Shaping a Minibinder Against a MarR Family Regulator

Our starting design is a helical minibinder of 64 residues, set against a MarR family winged helix-turn-helix transcriptional regulator from Nocardioides.

The target: MSGSPRTDAPPATAETAPGDPHEDATLRALGLEVLRINRRGLVNPTGTRLDGSAYKILMALRHHGPLSVGGLGEHLHLDASTTSRQVKAAVGAGLVERTLGEDGAHLVRPTPAGTTAYEKDSAVRAVHWRAVVRELGPERARRLAEDLAALNEAIDATQA

The starting design: SKEEKIEVLEFMIEKDKNKEELEKLLKALKEGDEKEILKIVESFGYDSLEELLENFKEFYGYKQ

Co-folded model of the target and the binder:
Amino acid sequence: MSGSPRTDAPPATAETAPGDPHEDATLRALGLEVLRINRRGLVNPTGTRLDGSAYKILMALRHHGPLSVGGLGEHLHLDASTTSRQVKAAVGAGLVERTLGEDGAHLVRPTPAGTTAYEKDSAVRAVHWRAVVRELGPERARRLAEDLAALNEAIDATQA
Amino acid sequence: SKEEKIEVLEFMIEKDKNKEELEKLLKALKEGDEKEILKIVESFGYDSLEELLENFKEFYGYKQ
């Protein structure tokens, strides 16, 4: 994005002034590529059956084990009310269940049907991602994974 | 107690982005409208107000 005559406008974007044109171009490229990654064909590949929220819940439970609704919200970066409603939907679909503990804490865990659905969708996603990695090349894919991890660490650091 | 639940819910309203629905719950709690309390609690997927409050306290780190 080039600098613009709007440098004196009130900061709707919270900028004191247009920054270095090189830096602005980098910021735009990052935003655009992240948006392109979220395209329908990659986010919901042909052959998957779970909606995105159910898939993410099941993925978090697979990676971390049973979690409270609050713990799921932390991992999914959602507020407690949004997470609560997504868990309710997943329970209603028979994909997860909640168990009440003696200390009043509820843990969410996959049902057998949820585990099976997750494994099927995960396998479909793996096929699509292997094809992407093949096109990119394994060495470049490895470097990209490292750079994405660094990006997420930077994002986390700015949200402290 | 009812007062303790109100304090927790007021803290949650400050933190959560679903403020309007939580404010409806707060109003129902202050008025003793048990039917409305349960309706809202169930819309979030919980079986009781106590369950909802325990989960929200855990998420937002409320200590009393």

The binder's loop around Asp16 meets the target's Asp79 and Ser81. Its third helix lies by target Ser84, Arg85 and Lys88, while its fourth stretches from target Ala80 and Gly70 to the strands carrying Arg98 and His106. Every structure and every effect of a sequence change here is computed, not measured. Each round makes one substitution in the binder and compares it with the incumbent, the best design so far.

We begin with Asp16Met. The aspartate hydrogen-bonds to target Ser81 and its backbone, despite lying near the like-charged Asp79. Should the binder carry methionine, its predicted affinity falls. No reliable docking emerges, so the lost hydrogen bonds may matter more than any relief from repulsion.

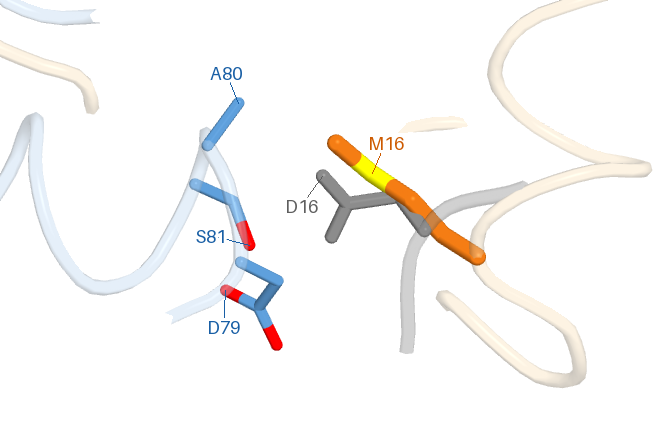
Asp16Met, overlaid on the earlier pose by target Asp79 and Ser81, with the old side chain gray, the new orange and target residues blue. The close-ups each come from a single predicted structure, whose polar contacts are dashed; the text counts only contacts that most of the models share.

Next comes Phe44Asn, replacing a third-helix ring that rests on target Ser81, Ser84 and Arg85. The modelled variant seems to bind less strongly than the incumbent. Its placement is uncertain, perhaps because a small polar amide cannot cover the same surface.

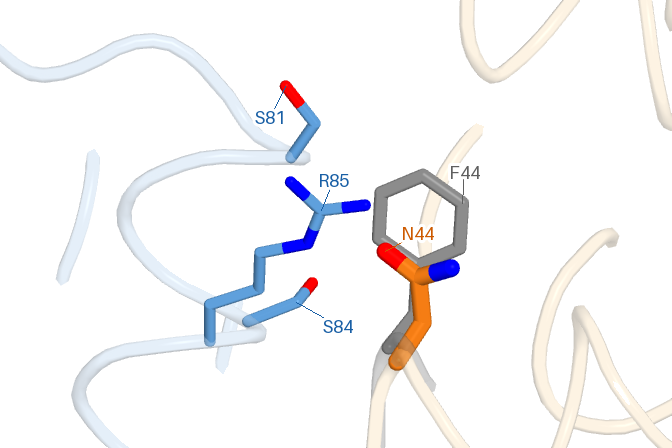
Phe44Asn, overlaid on the earlier pose by target Ser81, Ser84 and Arg85.

Asp47Pro changes a loop residue that only grazes target Arg98. Predicted binding resembles the incumbent's. Proline makes no lasting contact. Arg98 loses its bonds to binder Gly45 and Glu51 but gains packing from Tyr46, which may compensate.

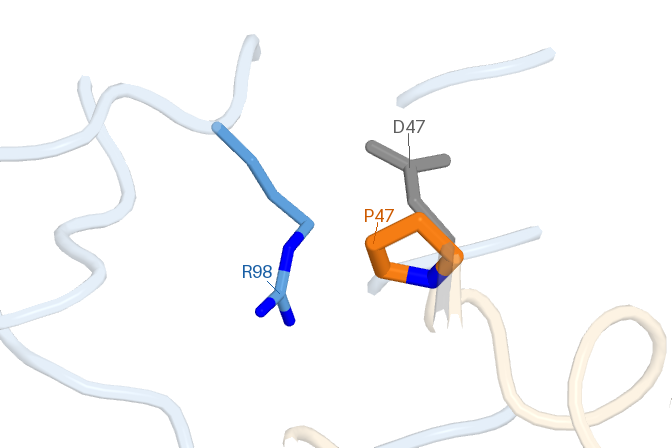
Asp47Pro beside target Arg98.

With Glu51His we move to the fourth helix, where the glutamate forms a salt bridge with target Arg98 and both packs against and hydrogen-bonds to His106. With histidine, expected affinity holds steady. Only the packing survives, while binder Ser43 gains a hydrogen bond to target Arg85. The glutamate's charge appears dispensable.

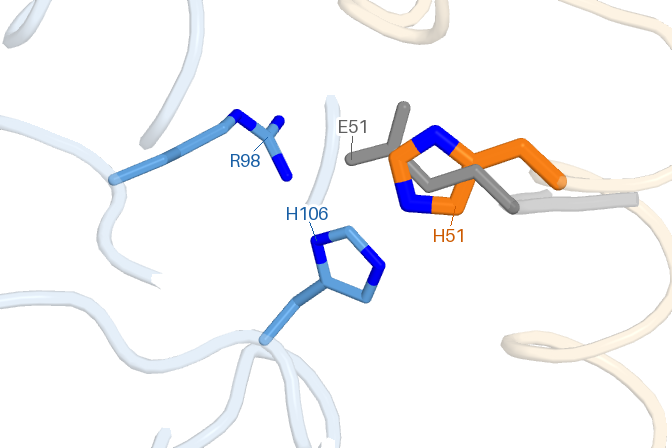
Glu51His with target Arg98 and His106.

One turn along is Asn55Asp. The asparagine just brushes target Val69, Gly70 and His106. It seems from the prediction that this variant binds more strongly, and it becomes the incumbent. Asp55 takes over the Arg98 salt bridge from binder Glu51, packs on target His106, and hydrogen-bonds to its side chain and backbone. Shape has hardly changed, so the likely benefit is a negative charge placed to serve both partners.

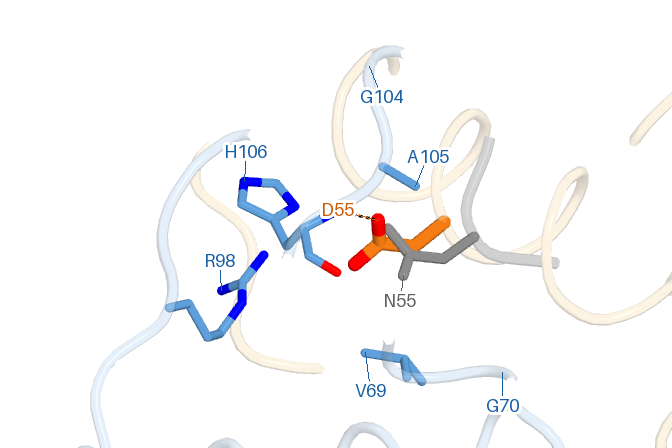
Asn55Asp among target Val69, Gly70, Arg98 and His106.

Now carrying Asp55, we try Phe59Tyr. This fourth-helix ring lies against target Val69, Gly70, Gly73, Asp79, Ala80 and Thr83. Computed binding trails the incumbent's. Tyrosine hydrogen-bonds to the backbone of target Leu78 but packs against fewer residues, and binder Asp16 and Lys17 lose some packing too. Accommodating the hydroxyl may disturb the fit.

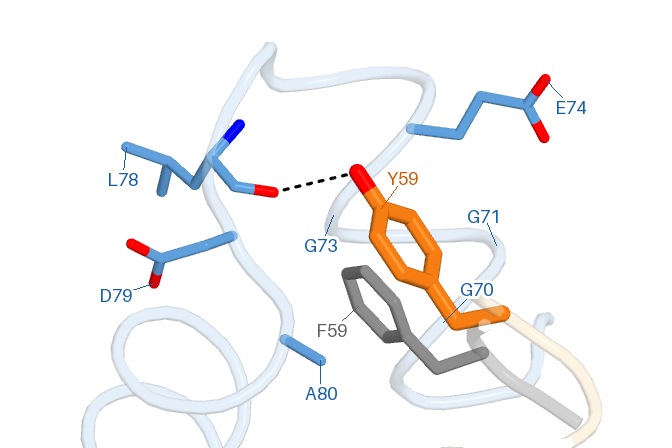
Phe59Tyr near target Gly70, Gly73, Leu78 and Ala80.

Phe59Leu replaces the same ring, on the same patch, with a branched side chain. Should the binder carry it, predicted affinity falls sharply. The variant finds no convincing pose, so hydrophobic character alone is apparently not enough here.

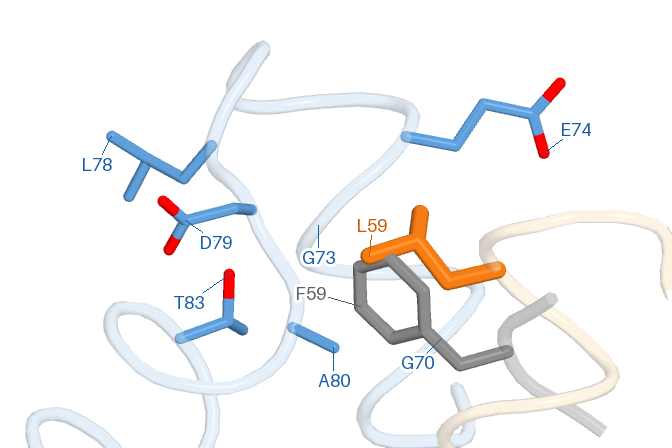
Phe59Leu near target Gly70, Gly73, Asp79, Ala80 and Thr83.

Glu51Ala shortens a residue whose remaining contact is packing against target His106. The modelled variant appears to bind less strongly. Alanine hardly reaches His106, and a few contacts elsewhere disappear. Since histidine kept that packing and was tolerated earlier, reach probably matters more than charge.

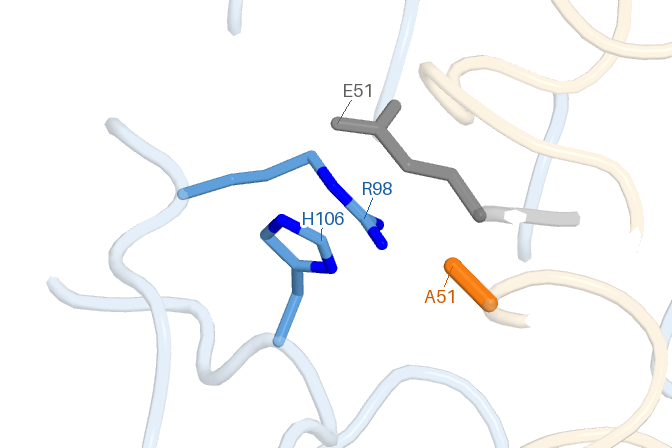
Glu51Ala with target Arg98 and His106.

Phe59Ala cuts the ring lying across target Gly70, Gly73 and Ala80 back to a methyl group. Predicted binding far surpasses the incumbent's, and this variant takes its place. Alanine only skims Gly70 and Ala80, and binder Phe44 and Tyr46 each lose a contact with target Ser84, so the contacts do not explain the gain. Perhaps a very small residue lets the helix settle where larger ones fit awkwardly, though leucine, faring worse than phenylalanine, shows that size is not the whole story.

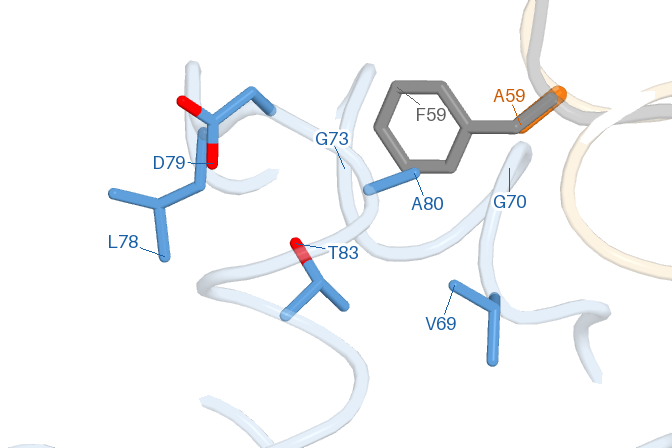
Phe59Ala near target Val69, Gly70, Gly73 and Ala80.

With Asp55 and Ala59 in place, we turn to Asn18Asp, at a loop residue resting on target Ser81. With aspartate, expected affinity stays level. It forms a salt bridge with target Arg85 while binder Glu21 loses its own, so one pairing probably just replaces another.

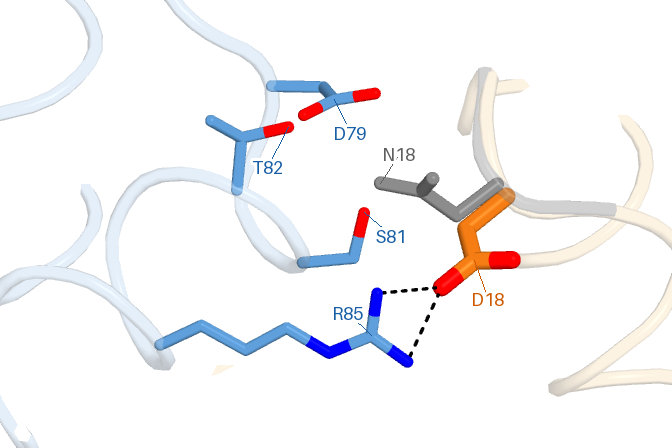
Asn18Asp near target Ser81 and Arg85.

Glu54Asp shortens a fourth-helix side chain in glancing contact with target Asp103, Gly104 and Ala105. The variant seems to bind about as strongly in the model. Aspartate brushes only Gly104, and there was presumably little to lose.

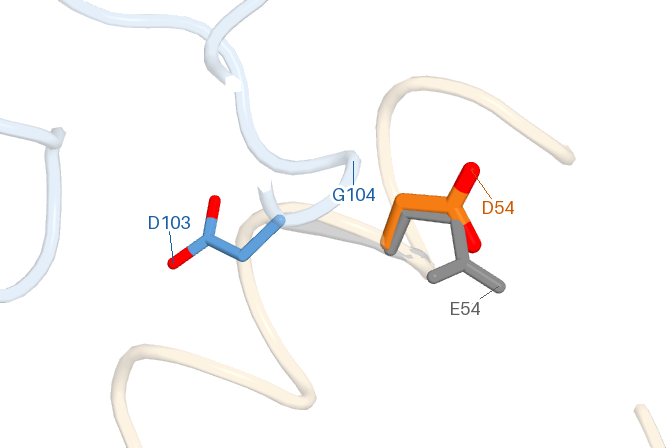
Glu54Asp beside target Asp103 and Gly104.

Glu42Asp alters a third-helix residue whose backbone hydrogen-bonds to target Lys88. Computed binding resembles the incumbent's. That bond persists and a salt bridge to Lys88 joins it, but such pairs often add little when water competes for both charges.

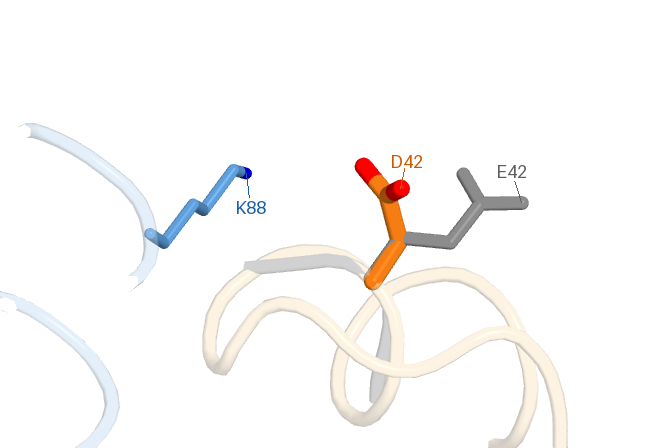
Glu42Asp with target Lys88.

Next door, Ser43Asp replaces a hydroxyl that hydrogen-bonds to target Arg85. Should the binder carry aspartate, predicted affinity holds steady. It makes only slight contact with target Arg85 and Lys88, suggesting that the serine's bond is expendable.

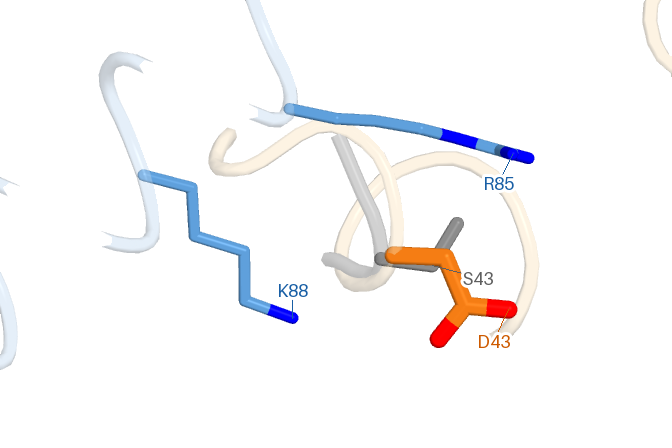
Ser43Asp near target Arg85 and Lys88.

Lys15Asn changes a first-helix residue with no stable hold on the target. The modelled variant appears to bind about as well as the incumbent. Asparagine makes no lasting contact either, which probably explains the indifference.

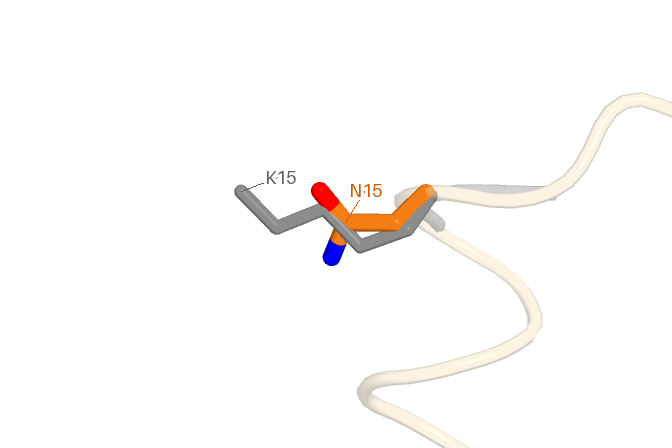
Lys15Asn, with no target residue near enough to show.

Ile37Val trims a third-helix residue that also stands clear of the target. Expected binding matches the incumbent's. Valine stays clear too, and although binder Glu58 now lies near the like-charged target Asp103, no cost is apparent.

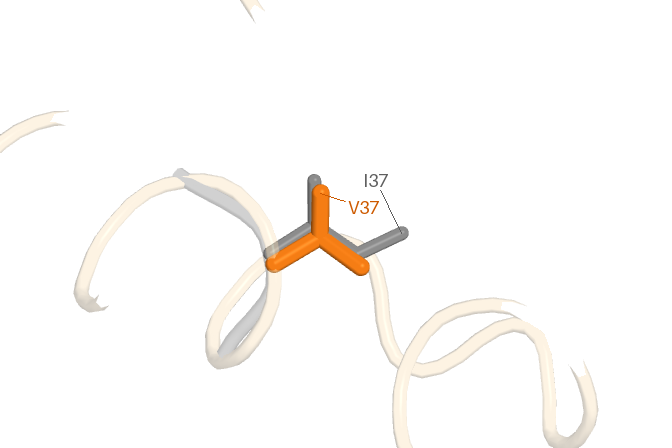
Ile37Val, with no target residue close by.

Ser43Tyr puts a ring in place of the serine bonded to target Arg85. With tyrosine, predicted affinity is essentially unchanged. The ring packs against Arg85, while binder Glu21 loses its salt bridge there. Position 43 seems to accept quite different chemistries.

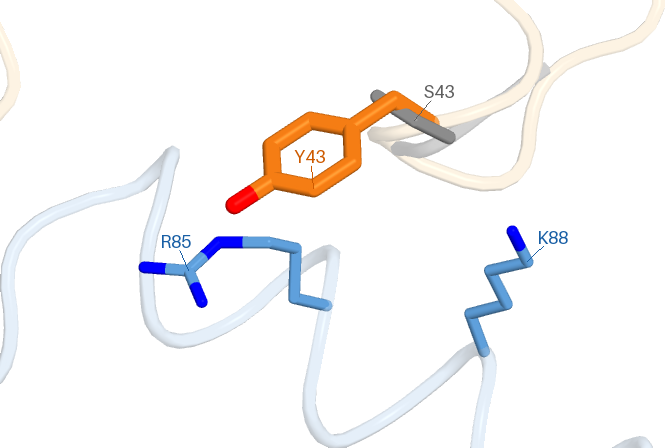
Ser43Tyr near target Arg85 and Lys88.

Glu21Ser alters the second-helix glutamate that forms that salt bridge with target Arg85. The variant seems, by computation, to bind about as strongly. Serine hydrogen-bonds to Arg85 instead, so a neutral partner apparently suffices.

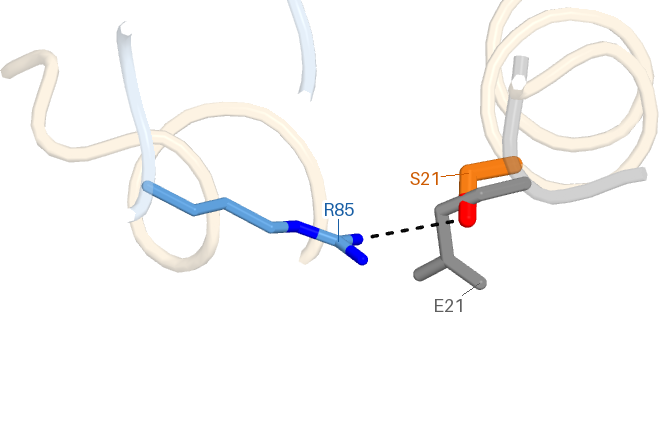
Glu21Ser with target Arg85.

Asp16Trp returns to the loop aspartate, which now packs against target Asp79 and Ser81 and hydrogen-bonds to Ser81 and the Ala80 and Ser81 backbone. Predicted binding trails the incumbent's by a wide margin. As with methionine, no dependable pose appears. Both replacements are larger and lack the carboxylate, which points to a need for a compact hydrogen-bond acceptor.

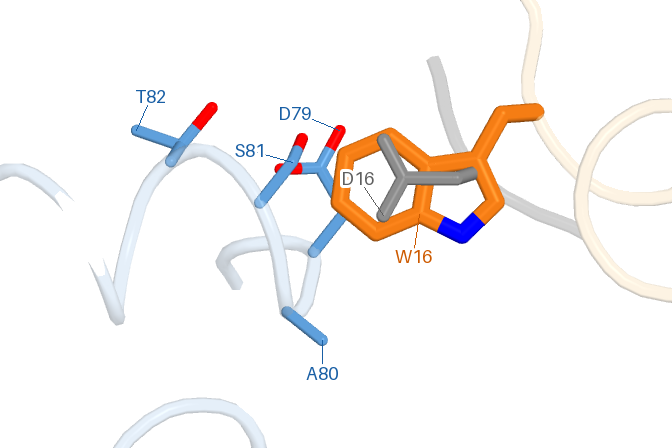
Asp16Trp, overlaid on the earlier pose by target Asp79, Ala80 and Ser81.

Phe44Val replaces the ring now lying on target Ser81 and Arg85. Should the binder carry valine, its expected affinity falls. Valine reaches only Arg85, and new hydrogen bonds from binder Asn18, Ser43 and Tyr46 do not make up the difference. Together with asparagine, this suggests that the position needs a broad side chain.

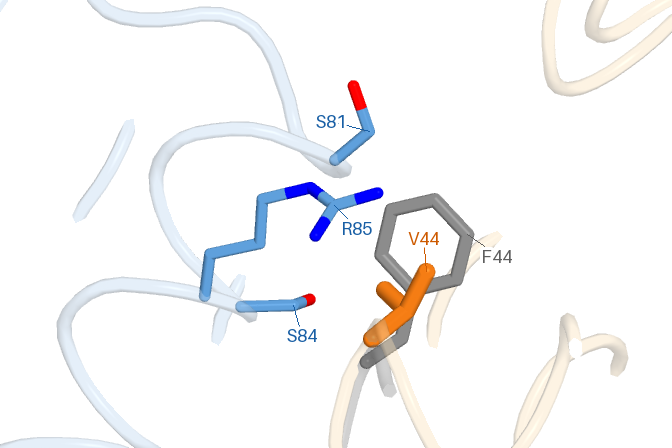
Phe44Val by target Ser81, Ser84 and Arg85.

The best design overall therefore carries just Asn55Asp and Phe59Ala. It has a confidently modelled interface and is predicted to bind far better than the starting design.

Its sequence: SKEEKIEVLEFMIEKDKNKEELEKLLKALKEGDEKEILKIVESFGYDSLEELLEDFKEAYGYKQ

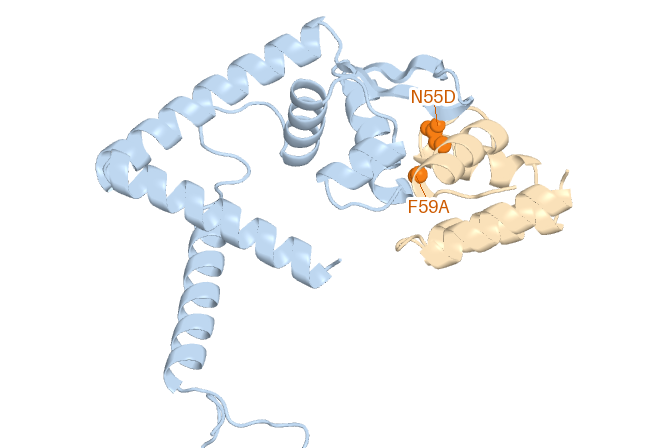
The final complex, with the target pale blue, the binder pale orange and the side chains changed from the start as orange spheres.

So what does this target want? The predictions favor a small acceptor, aspartate, at binder position 16, facing the target's Ala80 and Ser81 backbone, and a broad ring at 44 to cover target Ser81 and Arg85. On the fourth helix they favor aspartate at 55 for target Arg98 and His106, enough length at 51 to reach His106, and alanine at 59, opposite target Gly70 and Ala80. Binder Tyr46, Phe56 and Tyr60 also pack against the target, but were never varied.

The predictions argue against bulky hydrophobic residues at 16, smaller side chains at 44, alanine at 51, and leucine or aromatic rings at 59. They are largely indifferent to the polar contacts around target Arg85 and Lys88, where adding or exchanging a salt bridge brings no modelled gain.